# Fitting a nanobody to a DUF493 protein

A surface that mixes acidic, basic and greasy side chains poses a chemical problem: a binder must cover the hydrocarbon without stranding charges away from water. Our target, a DUF493 domain-containing protein from Flavobacteriales, offers such a surface on two helices and the adjoining loops. All structures and binding effects here are computed, and none is measured.

The target sequence is: MTSSQNSEEFYQRFLEKLKISHSWPGMYMFKFIMPTNSSYVDELILIFKDFDINISKKYSSNRKFLSISINIRLDLPEEVIKLYKKTRHFKGLIRL

The starting nanobody is: EVQLVESGGGLVQAGGSLRLSCVASGIDVSKRQMAWYRQPPGNERDWVATIYKGKPYYADSVKGRFTVSRDNAKNTLYLQMNSLEPEDTATYYCWDNGSIIWGQGTLVTVSS

Computed backbone of the complex, before any changes:
Amino acid sequence: MTSSQNSEEFYQRFLEKLKISHSWPGMYMFKFIMPTNSSYVDELILIFKDFDINISKKYSSNRKFLSISINIRLDLPEEVIKLYKKTRHFKGLIRL
Amino acid sequence: EVQLVESGGGLVQAGGSLRLSCVASGIDVSKRQMAWYRQPPGNERDWVATIYKGKPYYADSVKGRFTVSRDNAKNTLYLQMNSLEPEDTATYYCWDNGSIIWGQGTLVTVSS
């Protein structure tokens, strides 16, 4: 699973937007969509376990997809980028 | 510099057992969230097991057959694989969450 150079350019632009659109330290919400029976749900959540978080889960109406929302207190916008990078290898994961 | 080196793969008959090792340098395995992943031929990499703060976590497909553990003195992560089935055939990778680093992988082939 190799990321392209376009991924790094995307993260740099995203970092710039985070600095403008949010206050730091502050709250950020990750929202992840994945197939309902994905093998990695526990591992995804473990990535965030060392942070001050609140997690909610919702299923799509046909129960084919699981949505996980993670509200997290972070000191720096760079931490958002690092956390997204830790999730990019999960198959079928959509990051909103 | 973080490096992870997997070993212990090979050819094994169905029902057999195999233990994989991942020797780490540049990190302290005892203090890390570390995981095993596997990539079956022609498929994407899939999560197998994680050890975090001494507690193991497993994908449903391997629960009861696989055990993740570590040896802190050797700075090594292990995956004990029992009751192996042909569908366990894959390249197995070690992963460190903190550094976002993968090993090079070790191939496991389970024959019928």

Residues are numbered sequentially along each chain, with no antibody numbering scheme. Initially, the binder's CDR1 and CDR2 loops face the target helix carrying Glu43 and Leu46, while CDR3 faces Lys85 and Lys86 on the other helix. The framework meets the target's loops around Ser39 and His89. Each design mutates the running best, which begins as this starting sequence.

## CDR3 beside Lys86

With N97Y in place, the binder is predicted to underperform the running best. Asn97 in CDR3 rests against the target's Lys86. A tyrosine ring could in principle lie along a lysine, but this variant has no reliable pose, so its contacts are unknown.

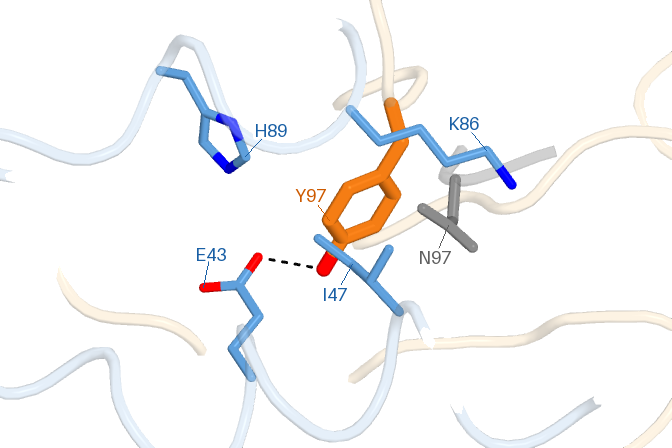
N97Y is shown near target Glu43, Ile47, Lys86 and His89, with the old side chain gray, the new one orange and target residues blue. Throughout, dashed lines are the polar contacts of just the one model drawn; the text goes by what most predictions agree on, which may be fewer bonds.

For predicted binding, N97H is strongly detrimental. Histidine is smaller than tyrosine and polar like asparagine, yet the placement is again uncertain. The space beside the target's Lys86 may suit a compact amide better than a ring.

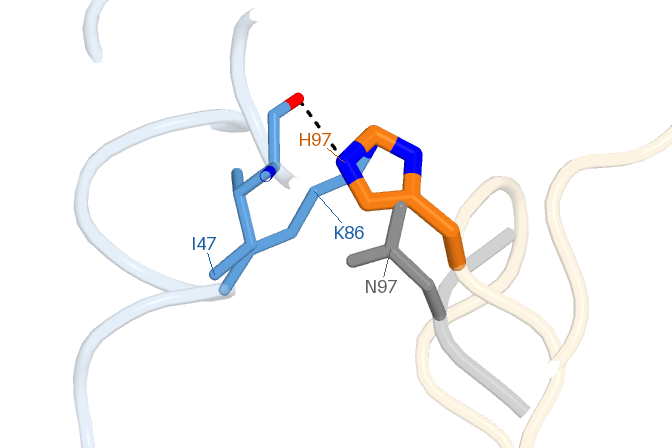
N97H is shown with target Ile47 and Lys86.

## The aromatic side chains and their neighbours

The Y52L variant is expected to bind far less avidly than the running best. Tyr52 in CDR2 lies against the target's Leu46 and hydrogen-bonds to its Asp50. Leucine offers hydrocarbon but no donor for the carboxylate, which may be why no dependable pose emerges.

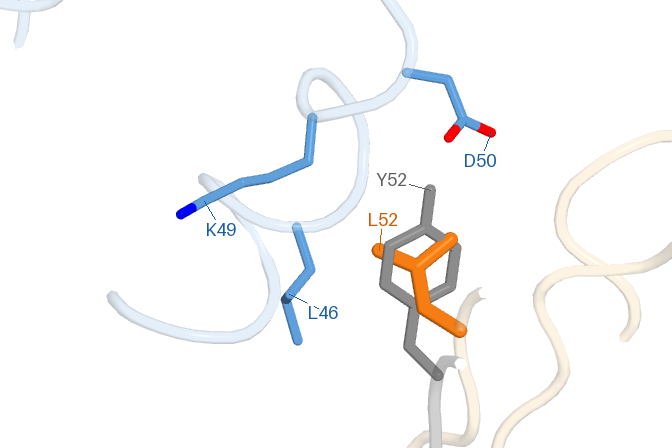
Y52L is shown with target Leu46, Lys49 and Asp50.

If W95V is introduced, the predicted verdict is severe impairment. Trp95 in CDR3 sits against the target's His89, whereas the valine variant cannot be placed with confidence. A small branched side chain probably leaves much of the indole's space empty.

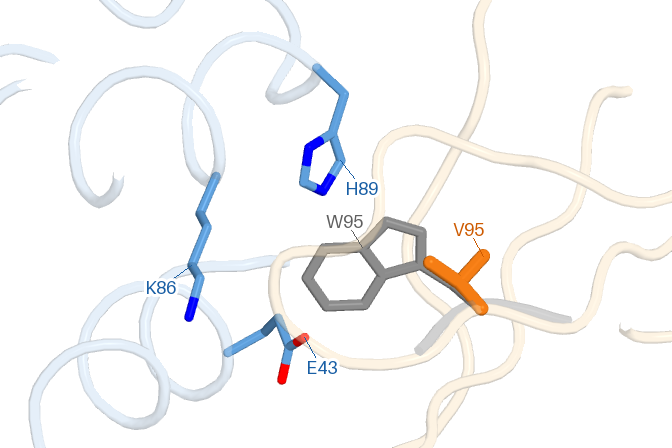
W95V is laid onto the earlier design's pose, beside target Glu43, Lys86 and His89.

With G98Y in place, the binder falls far below the running best in predicted binding. Gly98 in CDR3 only grazes the target's Lys86. Tyrosine adds bulk and restricts the backbone, but without a settled pose we cannot tell whether either matters.

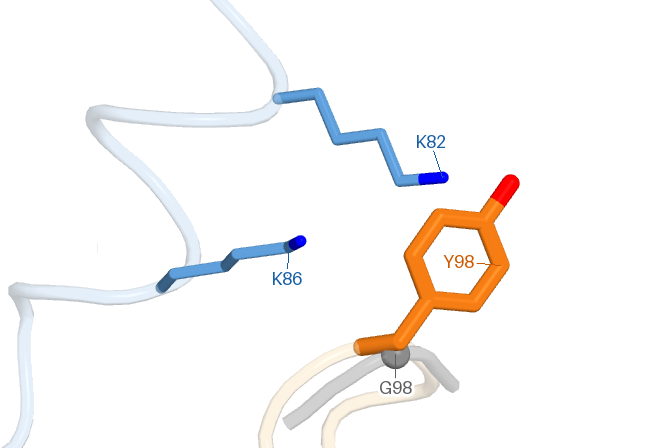
G98Y is laid onto the earlier design's pose, beside target Lys82 and Lys86.

For modelled binding, Y57N is highly detrimental. Tyr57 in CDR2 helps cover the target's Leu46. The variant's pose is unresolved, but a short polar amide is plausibly a poor replacement for a ring against leucine.

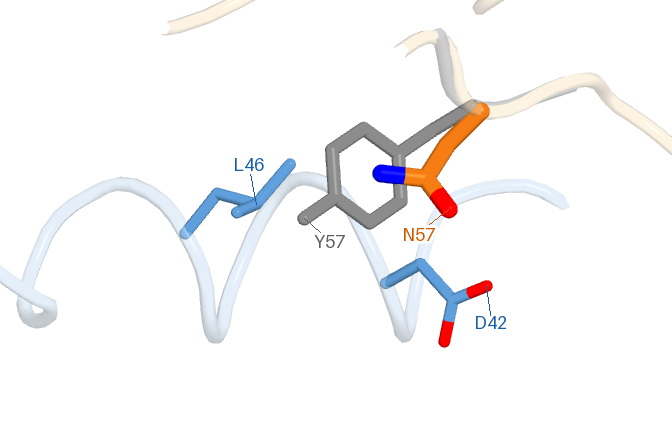
Y57N is laid onto the earlier design's pose, beside target Asp42 and Leu46.

The A35L variant is predicted to bind much less avidly than the running best. Ala35 in CDR1 makes only glancing contact with the target's Glu43, and the leucine version has no trustworthy pose. The larger hydrocarbon may crowd that carboxylate while offering it no hydrogen bond.

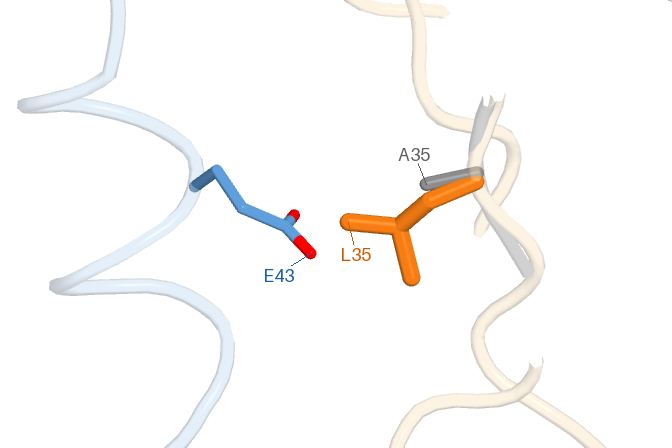
A35L is laid onto the earlier design's pose, beside target Glu43.

If G98N is introduced, the computed verdict is a large impairment. Glycine's faint contact with the target's Lys86 gives way to an uncertain pose. Asparagine is much smaller than tyrosine, so bulk alone seems an unlikely explanation for the losses at this position.

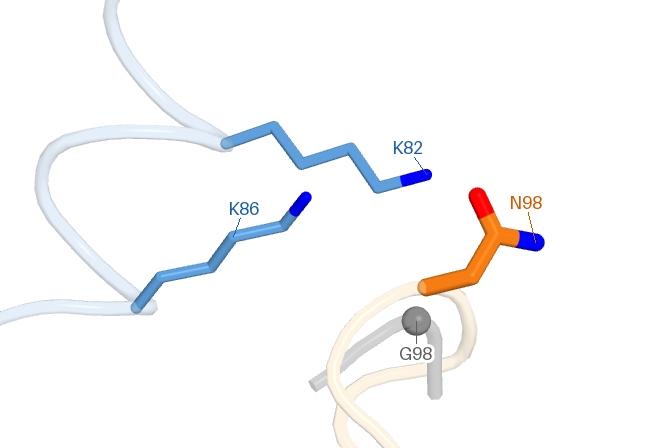
G98N is shown with target Lys82 and Lys86.

## CDR2 opposite Asp50

With Y52N in place, the binder is expected to underperform the running best by a wide margin. No convincing pose replaces the one in which Tyr52 touches the target's Leu46 and Asp50. Asparagine can donate a hydrogen bond, but it may be too short to deliver it.

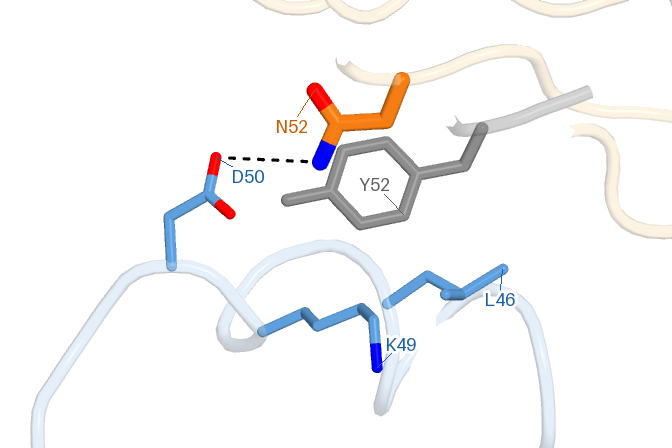
Y52N is shown with target Leu46, Lys49 and Asp50.

For predicted binding, Y52R is strongly beneficial. Arginine gives up tyrosine's contact with the target's Leu46, lies along Lys49 and turns the hydrogen bond with Asp50 into a salt bridge. Elsewhere, the backbones of binder Asn97 and Gly98 gain hydrogen bonds to target Lys86 and Lys82 respectively, while binder Gln33 loses its bond to Glu43.

Taken together, the variants at position 52 suggest that it needs a long side chain ending in a donor, preferably a charged one. Y52R is carried forward as the running best.

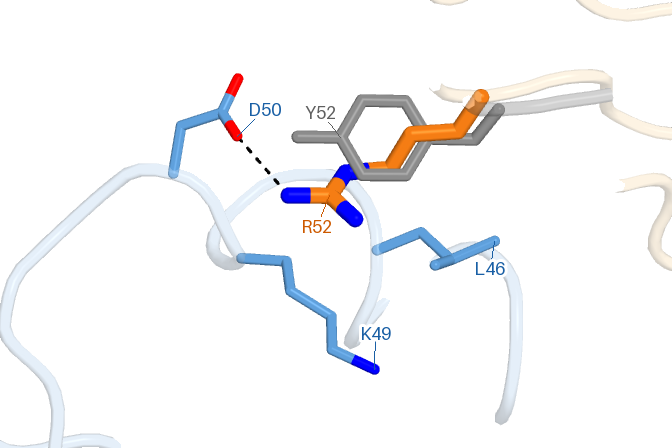
Y52R is shown with target Leu46, Lys49 and Asp50.

## CDR3 along the basic patch

The I100D variant is predicted to bind more avidly than the running best. At this CDR3 position, both isoleucine and aspartate touch the target's Lys86, but the acid probably suits the positively charged surroundings better.

Binder Trp47 also gains a hydrogen bond to target Glu43. Meanwhile, binder Lys53 loses its salt bridge to Asp50, Trp95 leaves His89, and Asn97 no longer packs against Lys86, so the contacts alone do not explain the gain. The running best becomes Y52R/I100D.

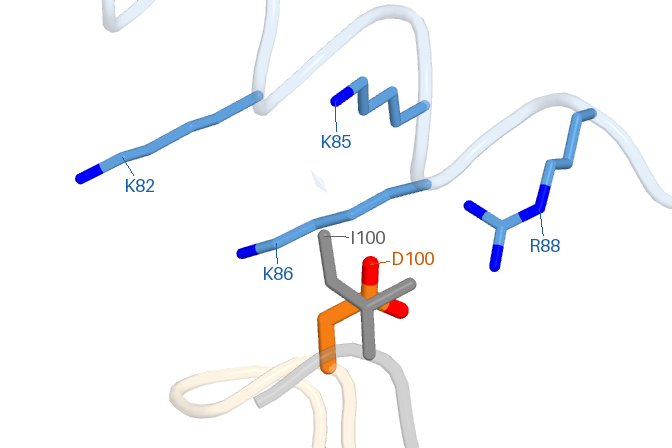
I100D is shown with target Lys82, Lys85, Lys86 and Arg88.

If N97Y is introduced on this background, the predicted verdict is severe impairment. The backbone of Asn97 now hydrogen-bonds to the target's Lys86, and tyrosine again leaves the pose in doubt. Tyrosine has the same backbone atoms, so its ring may be keeping the loop from settling into place.

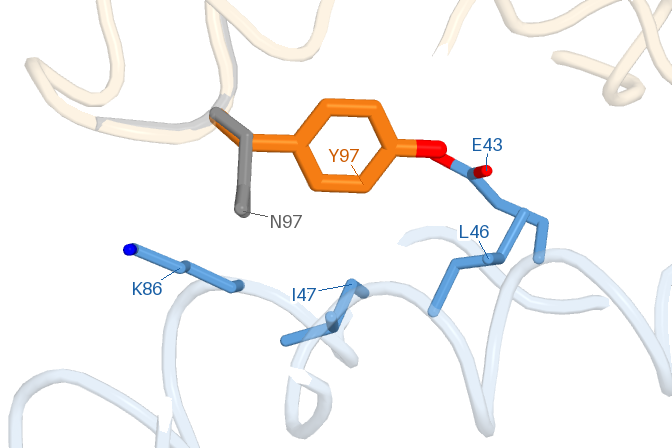
N97Y is laid onto the earlier design's pose, beside target Glu43, Leu46, Ile47 and Lys86.

With W95Y in place, the binder is modelled to fall well short of the running best. Trp95 now nestles against the target's Ile47 and Lys86, bridging the two helices, whereas the tyrosine variant has no secure placement. Since valine also fares badly, the indole's size and shape seem to matter more than aromaticity alone.

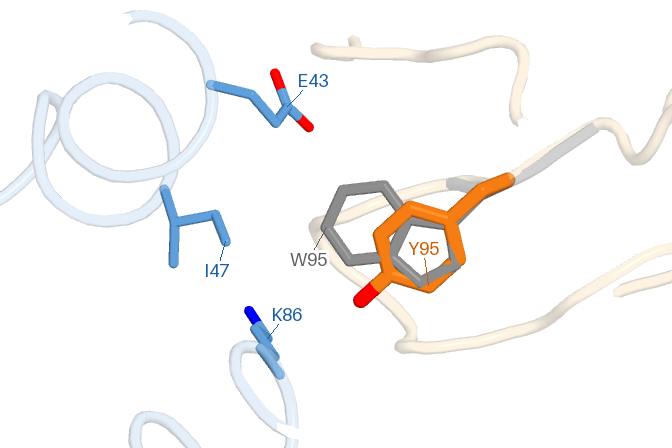
W95Y is laid onto the earlier design's pose, beside target Glu43, Ile47 and Lys86.

For predicted binding, G98F is roughly neutral. Phenylalanine, like glycine, merely brushes the target's Lys86, and the mutation is not kept. Glycine is thus not indispensable here. Tyrosine and asparagine were tried on the starting sequence, so the contrast could reflect either the side chain or the background.

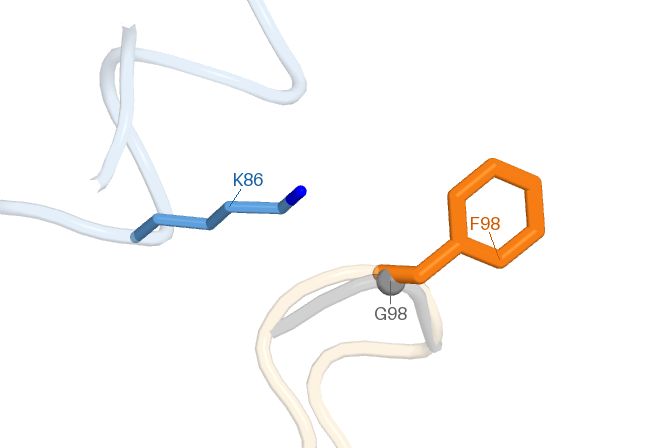
G98F is shown with target Lys86.

## The rim and centre of the interface

The A59M variant is expected to bind more avidly than the running best. Ala59 in CDR2 scarcely reaches the target's Ser39, while methionine packs against it. The longer, flexible side chain probably fills a gap at the rim, and the binder's framework Arg45 also gains contact with target His89. The running best becomes Y52R/A59M/I100D.

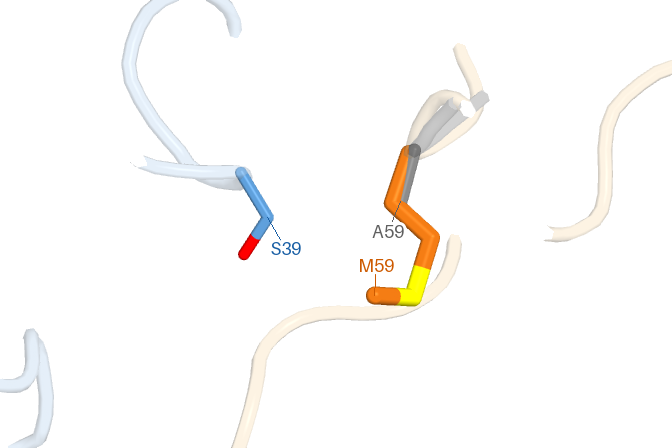
A59M is shown with target Ser39.

If D100S is introduced, the computed verdict is impairment. In the running best, Asp100 rests on the target's Lys86 and now forms a salt bridge with Arg88. Serine loses that bridge and hardly touches the lysine. Binder Trp95 and Asn97 also lose interactions with Lys86, and Arg45 leaves His89.

New contacts from binder Tyr37 to target His89 and from binder Asp46 to target Ser39 apparently do not compensate. Aspartate is favored over both isoleucine and serine, which points to negative charge as the useful property.

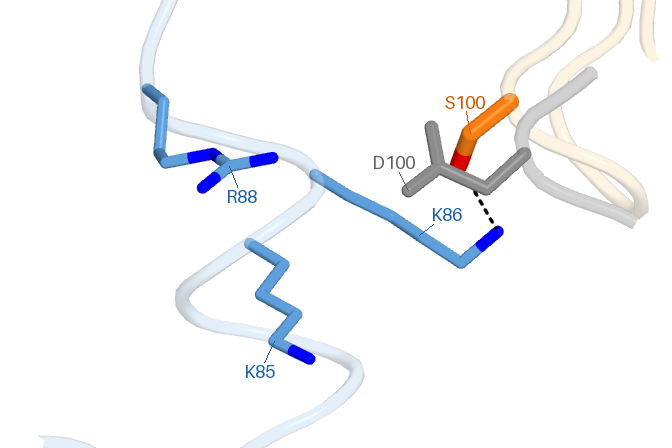
D100S is shown with target Lys85, Lys86 and Arg88.

With Q33N in place, the binder is predicted to underperform the running best by far. Gln33 in CDR1 both packs against the target's Leu46 and hydrogen-bonds to its backbone. Asparagine, one methylene shorter, keeps the bond but loses the packing.

Hydrogen bonds appear from binder Tyr37 to target Glu43 and from Arg52 to the backbone of target Lys49. The decline despite these suggests that covering the leucine matters more than extra polar contacts.

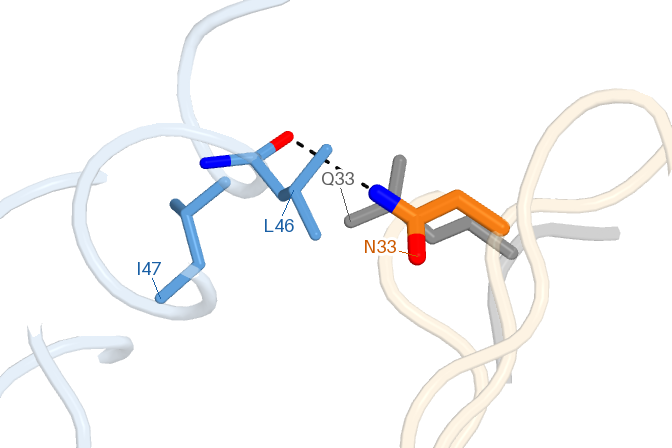
Q33N is shown with target Leu46 and Ile47.

## The interface as a whole

The best design overall is Y52R/A59M/I100D, which has a confidently modelled interface and is predicted to bind far better than the start.

Its sequence is: EVQLVESGGGLVQAGGSLRLSCVASGIDVSKRQMAWYRQPPGNERDWVATIRKGKPYYMDSVKGRFTVSRDNAKNTLYLQMNSLEPEDTATYYCWDNGSDIWGQGTLVTVSS

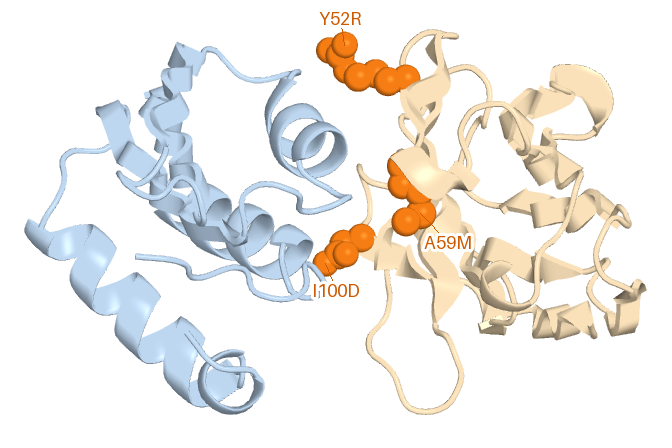
The final complex is shown with the target pale blue, the binder pale orange and the side chains that differ from the start as orange spheres.

The predictions favor a well-covered hydrophobic centre with complementary charges on either side. In the centre, binder Gln33 and Tyr57 cover the target's Leu46, and the full indole of Trp95 spans Ile47 and Lys86. A long cation at binder position 52 pairs with target Asp50, an acid at 100 faces Lys86 and Arg88, and a compact asparagine at 97 hydrogen-bonds to Lys86.

Methionine at 59 adds packing against target Ser39. Binder Trp47 and Thr50 hydrogen-bond to Glu43, and framework residues meet the loop from His89 to Lys91, although these positions remain untested.

The predictions disfavor smaller side chains at 33, 57 and 95, short neutral ones at 52, rings at 97, leucine at 35 and loss of the charge at 100. At 98, no replacement tried improves on glycine.